Client: The target is a DUF4926 domain-containing protein, with this sequence: MNNMEIKRLLNHNLLAGIVERVHEDNLPVEICVGENKNGLVDVLFVYPDTFQDEFEPLMDGVFNEVFGPLEGGFEL

The starting antibody Fv, numbered sequentially along each chain, is: VH: QVQLLESGAELARPGASVKLSCKASGYTFTLYSMQWVRQRPGQGLEWIGAIYPGDGNTRYSQKFKGKATLTADTSSSTASMQLSSLASEDSAVYYCARITQRRSYWGQGTSVTVSS VL: DIQMTQSPSSLSASLGGKVTITCKANQDIGIYLAWYQHKPGKGPRLLIYYASRLASGISSRFSGSGSGRDYSFSISNLEPEDAATYYCLQLRSNIYTFGGGTKLEIK

Structure prediction before any mutation:
Amino acid sequence: MNNMEIKRLLNHNLLAGIVERVHEDNLPVEICVGENKNGLVDVLFVYPDTFQDEFEPLMDGVFNEVFGPLEGGFEL
Amino acid sequence: QVQLLESGAELARPGASVKLSCKASGYTFTLYSMQWVRQRPGQGLEWIGAIYPGDGNTRYSQKFKGKATLTADTSSSTASMQLSSLASEDSAVYYCARITQRRSYWGQGTSVTVSS
Amino acid sequence: DIQMTQSPSSLSASLGGKVTITCKANQDIGIYLAWYQHKPGKGPRLLIYYASRLASGISSRFSGSGSGRDYSFSISNLEPEDAATYYCLQLRSNIYTFGGGTKLEIK
């Protein structure tokens, strides 16, 4: 079992939604929060490779609630 | 611990409007959309729309645009749906629900009866 | 709006048996499909999420599969409590759509 490390630059409202779901569902995702630059936050996610198939769906789900689908799909 | 408590049954005349409410507790109200779903007698579930209380953004099924109006009051953690221009086909049980990919929580349902 | 076609609309089965219900989307919805159970007088209950994952506290007698546009849901070892109406729900977009439902009777 290996840990995945993924860096993202996220809107702070999206980050808040993700944090809430990780907590509520007790997901195996560590969230390290960096600088907030004009409402965009550097974020490091660390999770086991056994969670990889659920990580992008988690991101997509929160994105859809906060912003709705972007034109052109669900690209990060 | 999550609870959604809906307002009481409504009886209305054709052409009237009603406003249904859904009081949320046990979670951060502004971080999850509140969904509304109806079931007409003998029919299946129909998704009406949702509101994201964090910014007030709303989405509606095409069928319910112009029929339903969703609002949220973050100070009272209450979502509301107004149904306008009621007709007999709007008689149904209406649910509020918090639906994510992995979980759902549902209110007990509010009966709306439209009769002449 | 994305359309979901669920079949059959009703189904009768014996205790201890197995049933399978299908949903078809009119466009690709990936894994973003859930299965719900609904009994009169109660709120709907989530059974399956991400097309195939068992929701918390749900018996492994329930299962789901599929991706893209075609999805299946099965109940094995049928029990009297399984009499209900079952729905698929697509959550690919922020406009959700239920399938038409399948009423299951246990004889």

Consultant: All structures and outcomes here are computed predictions, untested by experiment.

Client: Would swapping the parent for the light-chain R92K/I95P mutant improve our hit?

Consultant: No, it's predicted to be a lateral change. In CDR-L3, Arg92 hydrogen-bonds through its backbone to target Asn64, which lysine only grazes. Position 95 makes no lasting contact either way. Heavy-chain Arg59 gains packing on target Pro69 while light-chain Asn94 leaves target Gly68, so the shifts may cancel. The parent stays.

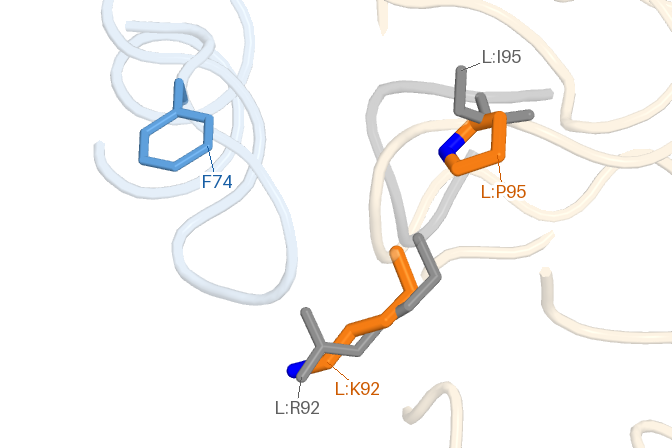
Light-chain R92K/I95P near target Phe74, with old side chains gray, new ones orange and target residues blue. Here and below, any dashes link polar atoms that lie close in one sampled model; only those that persist from model to model count as bonds in the text.

Client: Estimate whether light-chain R53K alone improves, impairs or maintains binding.

Consultant: It likely maintains predicted binding, so we keep the parent. Arg53 in CDR-L2 packs against target Glu54 and forms a salt bridge with it. Lysine, also long and positive, does both and reaches target Asp53 too.

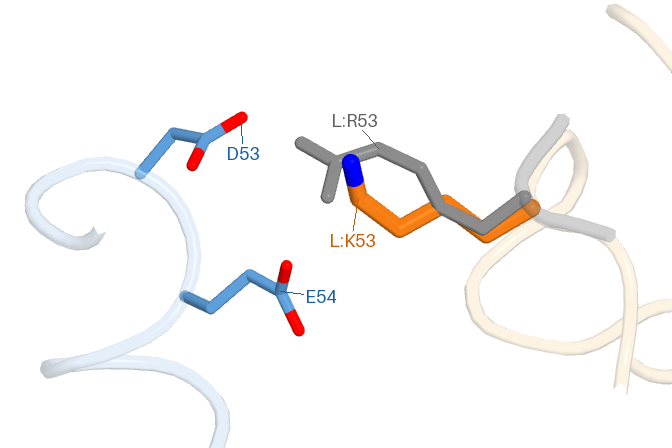
Light-chain R53K with target Asp53 and Glu54.

Client: If light-chain R53I were adopted, would it be worth keeping?

Consultant: No, predicted binding declines sharply, and no reliable complex emerges. Isoleucine cannot form the salt bridge to target Glu54, and presumably suits this acidic patch poorly.

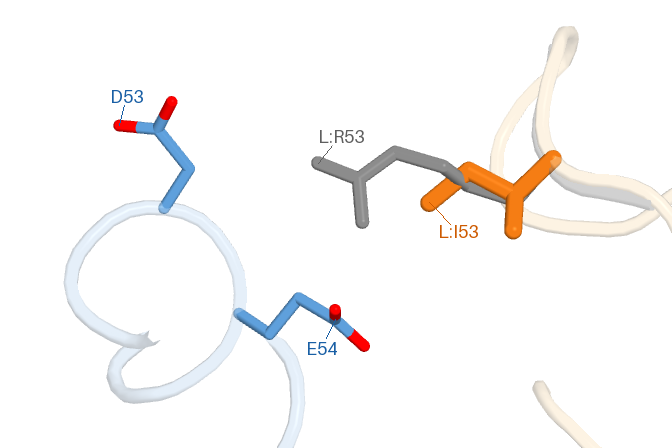
Light-chain R53I overlaid on the parent's pose, with target Asp53 and Glu54.

Client: Would you expect light-chain R53K/I95P to loosen the hold?

Consultant: No, the modelled hold is about the same. Lys53 preserves the packing and salt bridge with target Glu54, and Pro95 has no consistent contact, though light-chain Asn94 again leaves target Gly68. The parent stands.

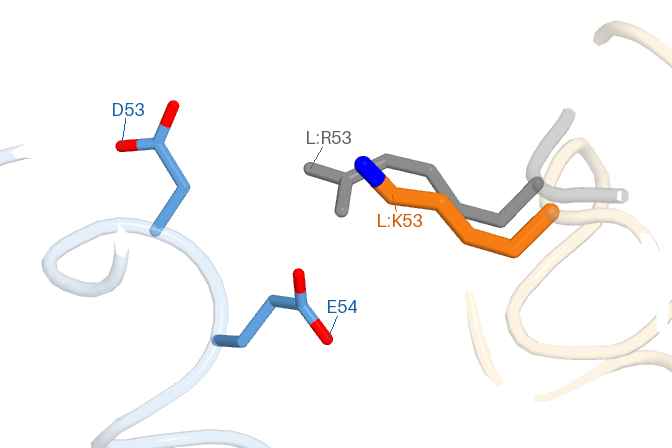
Light-chain R53K with target Asp53 and Glu54.

Client: Would switching to heavy-chain R102D with light-chain Y32F be an improvement?

Consultant: No, a large predicted setback, with no dependable binding arrangement. Arg102 in CDR-H3 pairs with target Asp25 and Glu54, which aspartate should repel. Tyr32 in CDR-L1 rests on target Pro57 and Asp60, and phenylalanine lacks the hydroxyl for its hydrogen bond to Asp60. Either replacement could be responsible.

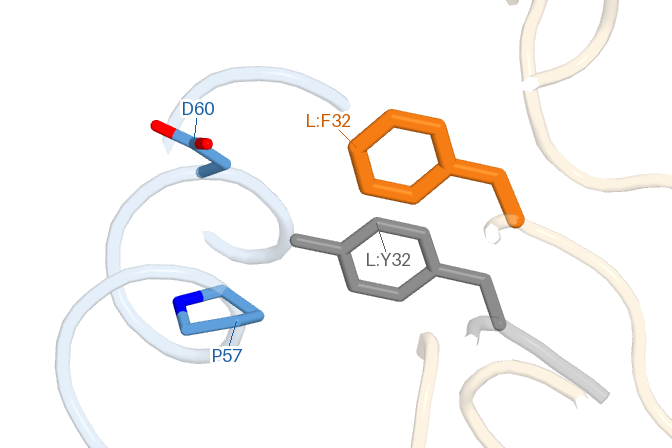
Light-chain Y32F with target Pro57 and Asp60.

Client: What is your estimate for light-chain R53N?

Consultant: It likely impairs binding severely; the prediction finds no convincing fit. Asparagine is polar but short and neutral, so the salt bridge to target Glu54 is unavailable. With arginine and lysine tolerated and isoleucine not, this position seems to need a long, positive side chain.

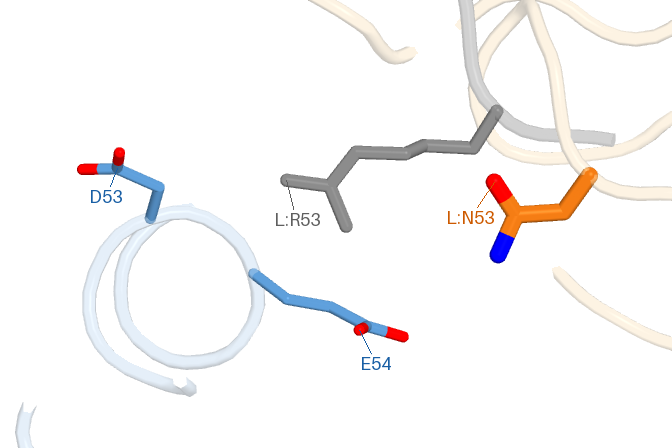
Light-chain R53N with target Asp53 and Glu54.

Client: Would heavy-chain T100D with light-chain Y49K be worth keeping?

Consultant: No, computed binding falls steeply and the complex becomes uncertain. Thr100 in CDR-H3 only brushes target Arg21 and Glu65, and framework Tyr49 only brushes target Glu54. Such light contacts don't explain the loss, though both replacements put charge near the interface.

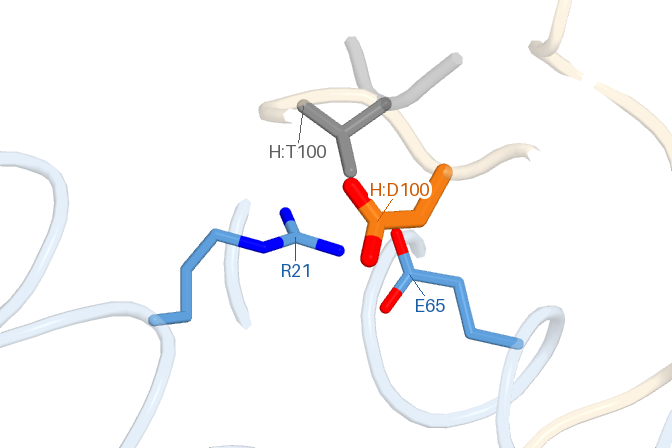
Heavy-chain T100D with target Arg21 and Glu65.

Client: Would heavy-chain L31I/T100K loosen the hold?

Consultant: Yes, it's predicted to loosen greatly, leaving no trustworthy placement. Leu31 in CDR-H1 lies against target Ala16 and Glu20, with a backbone hydrogen bond to Arg21. Isoleucine branches closer to the backbone and may fit badly, or lysine may crowd Thr100's spot near target Arg21. The two effects can't be separated.

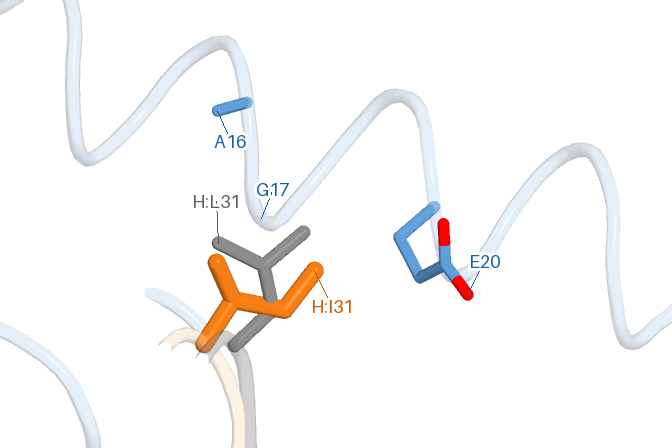
Heavy-chain L31I overlaid on the parent's pose, with target Ala16, Gly17 and Glu20.

Client: Would the heavy-chain Y32F mutant improve our hit?

Consultant: No, it's a major predicted setback, without a credible bound structure. This CDR-H1 tyrosine packs against target Glu20 and Arg21 and hydrogen-bonds to Glu24. Phenylalanine removes only the hydroxyl, suggesting that this group matters among the target's glutamates.

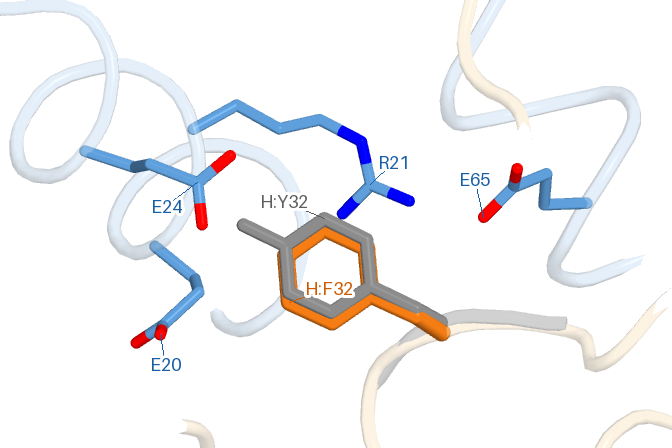
Heavy-chain Y32F overlaid on the parent's pose, with target Glu20, Arg21, Glu24 and Glu65.

Client: Estimate the effect of heavy-chain S33A with light-chain R53K.

Consultant: It likely improves predicted binding, and becomes the new parent. Ala33 in CDR-H1 retains serine's packing and backbone hydrogen bond with target Glu65, neither of which needs a hydroxyl. Lys53 bridges to target Asp53 as well as Glu54. R53K alone is neutral, which hints at alanine or the combination, but the contacts don't settle it.

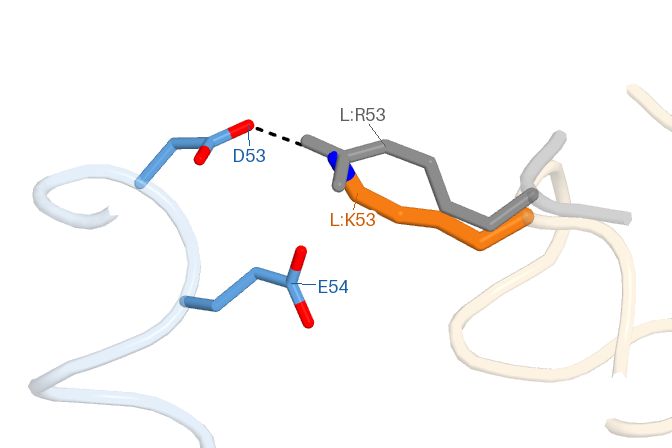
Light-chain R53K with target Asp53 and Glu54.

Client: If we adopted heavy-chain I99V with light-chain L91E, would they be worth keeping?

Consultant: Not especially; modelled binding barely changes. Before and after, heavy-chain position 99 merely skims target Glu65, and light-chain position 91 skims target Asn64. Target Glu54 gains packing from light-chain Tyr50 but loses its salt bridge to light-chain Lys53. Neither replacement is carried forward.

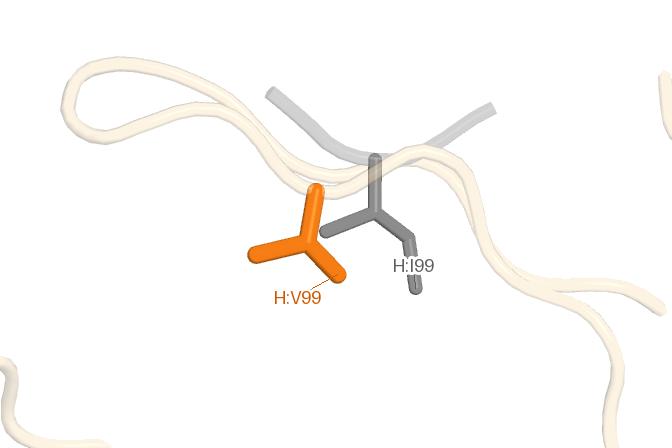
Heavy-chain I99V, with no target residue close enough to draw.

Client: Would you expect heavy-chain R59I with light-chain I95P to loosen the hold?

Consultant: No, it's predicted to tighten it, making this the parent. Arg59 in CDR-H2 hydrogen-bonds to the backbone of target Glu65 and Val66; isoleucine instead packs on Pro69, a suitable nonpolar partner. Pro95 still makes no stable contact.

Heavy-chain Leu31 gains target Gly17, heavy-chain Tyr32 bonds to target Glu20, and heavy-chain Ala33 pairs backbones with target Glu65. Some contacts with target Asp53, Asn64 and Val66 disappear. Earlier Pro95 mutants are neutral, so Ile59 is a plausible contributor, but it is never seen alone.

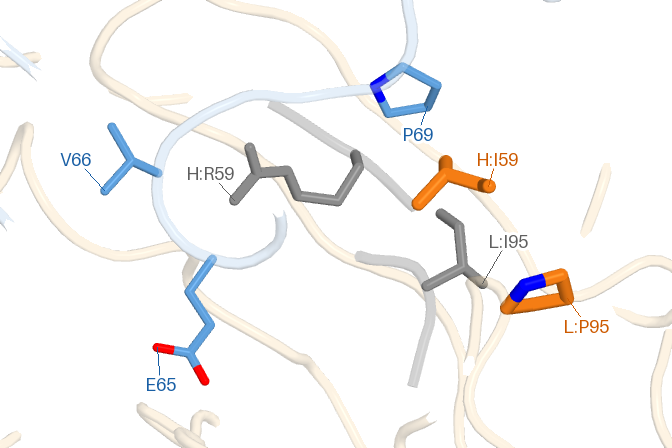
Heavy-chain R59I and light-chain I95P, with target Glu65, Val66 and Pro69.

Client: Would swapping the parent for heavy-chain D55S improve our hit?

Consultant: Yes, a predicted improvement, and we carry it forward. Asp55 in CDR-H2 hydrogen-bonds to the backbone of target Gly68, whereas serine just grazes Phe67. Heavy-chain Asn57 now bonds to the Phe67 backbone, and light-chain Tyr32 and Arg92 engage target Leu76, although heavy-chain Tyr105 loses its bond to target Glu24. Shedding a negative charge near an acidic target may let the loops settle better.

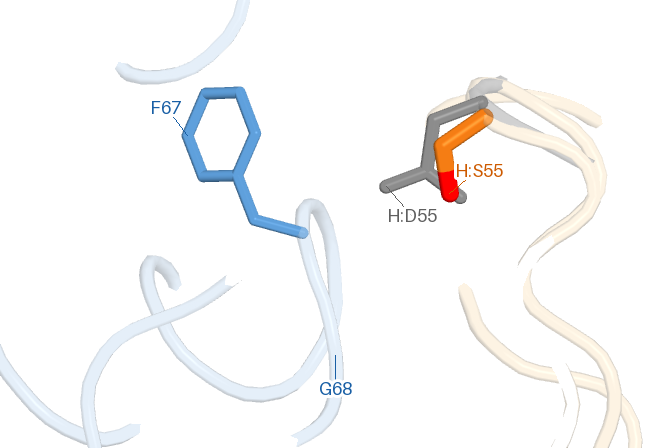
Heavy-chain D55S with target Phe67 and Gly68.

Client: Does heavy-chain Y32H improve, impair or maintain binding?

Consultant: It likely impairs predicted binding substantially. Histidine keeps the hydrogen bond to target Glu20 but loses tyrosine's packing on Glu20 and Arg21. Heavy-chain backbone bonds to target Arg21 and Glu65 also go, as does light-chain Ile31's contact with target Pro57, and new CDR-H3 contacts don't compensate. Given the phenylalanine result, the site seems to want both tyrosine's ring and its hydroxyl.

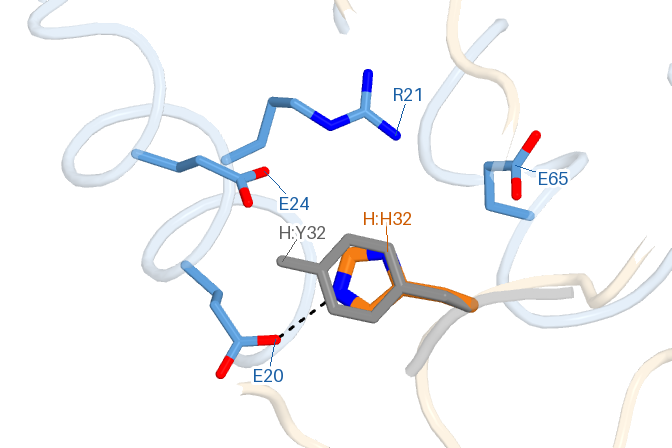
Heavy-chain Y32H with target Glu20, Arg21, Glu24 and Glu65.

Client: Would heavy-chain Y52V be worth adopting?

Consultant: No, computed binding declines markedly. Tyr52 in CDR-H2 spans target Glu65, Phe67, Gly68 and Pro69, while valine reaches only the last two. Light-chain Arg92 also loses its bond to target Leu76. A broad ring apparently covers this stretch as a small side chain cannot.

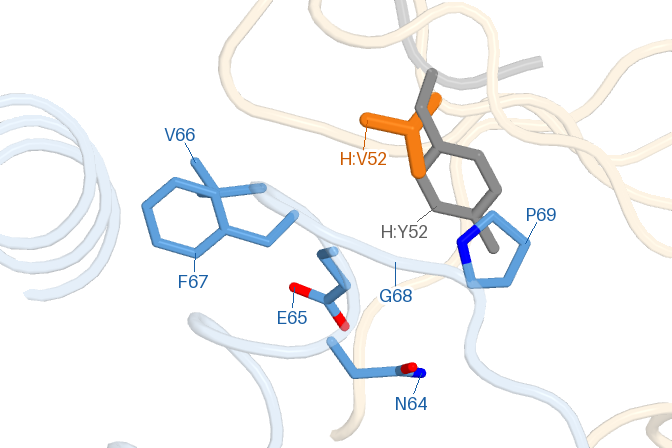
Heavy-chain Y52V with target residues Asn64 through Pro69.

Client: Would heavy-chain Y32T with light-chain Y32K loosen the hold?

Consultant: Yes, it's expected to loosen badly, with no well-defined complex. Threonine is probably too short to replace heavy-chain tyrosine against target Glu20 and Arg21. Lysine puts a charge where light-chain tyrosine meets nonpolar target Pro57 and Leu76. Both may contribute.

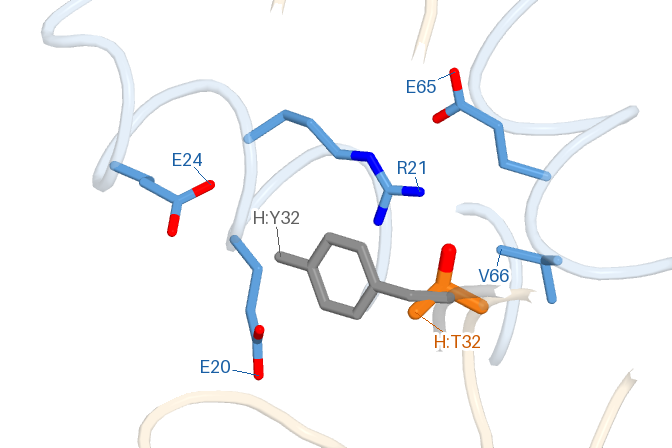
Heavy-chain Y32T overlaid on the parent's pose, with target Glu20, Arg21, Glu24, Glu65 and Val66.

Client: Would switching to heavy-chain Y27G improve our hit?

Consultant: No, a large predicted setback, with the binding arrangement unresolved. Tyr27 hardly meets target Glu20, so direct contact doesn't explain it. Its ring may support CDR-H1, which glycine would leave too flexible.

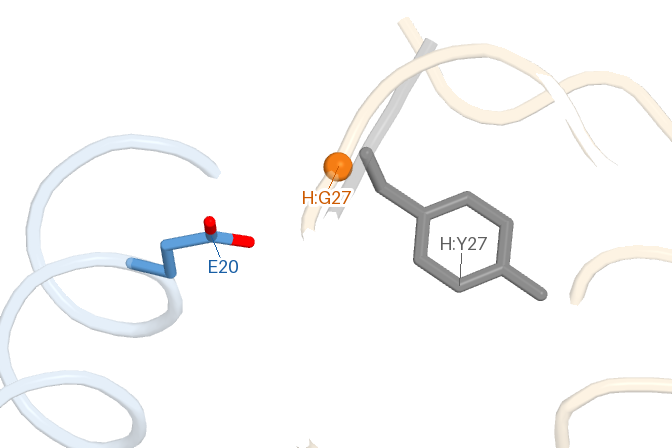
Heavy-chain Y27G overlaid on the parent's pose, with target Glu20.

Client: Which design comes out best?

Consultant: The one carrying heavy-chain S33A/D55S/R59I and light-chain R53K/I95P, predicted to bind far better than the start, with a confidently modelled interface: VH: QVQLLESGAELARPGASVKLSCKASGYTFTLYAMQWVRQRPGQGLEWIGAIYPGSGNTIYSQKFKGKATLTADTSSSTASMQLSSLASEDSAVYYCARITQRRSYWGQGTSVTVSS VL: DIQMTQSPSSLSASLGGKVTITCKANQDIGIYLAWYQHKPGKGPRLLIYYASKLASGISSRFSGSGSGRDYSFSISNLEPEDAATYYCLQLRSNPYTFGGGTKLEIK

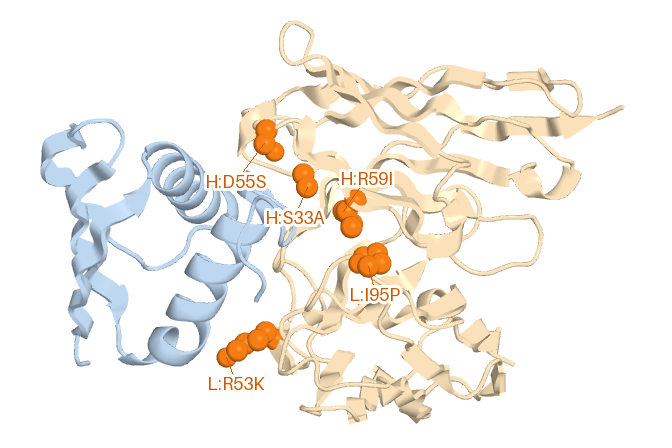
The final complex, with the target pale blue, the binder pale orange and side chains that differ from the start as orange spheres.

Client: What does this target want from a binder?

Consultant: The predictions favor positive side chains facing its acids: lysine or arginine at light-chain 53 for target Asp53 and Glu54, and heavy-chain Arg98, Arg102 and Arg103 for target Glu24, Glu54 and Asp25, respectively.

They also favor tyrosine at heavy-chain 32, beside Leu31, against target Glu20 and Arg21, and at heavy-chain 52 along target Glu65 to Pro69. Around that stretch, the best design has small, neutral residues at heavy-chain 33 and 55 and isoleucine at 59, while light-chain Tyr32 covers target Pro57 and Leu76.

They argue against neutral residues at light-chain 53, replacing heavy-chain Tyr32, and shrinking heavy-chain Tyr27 or Tyr52. Less certainly, since those replacements come in pairs, they discourage charge at heavy-chain 100 and an acid at heavy-chain 102.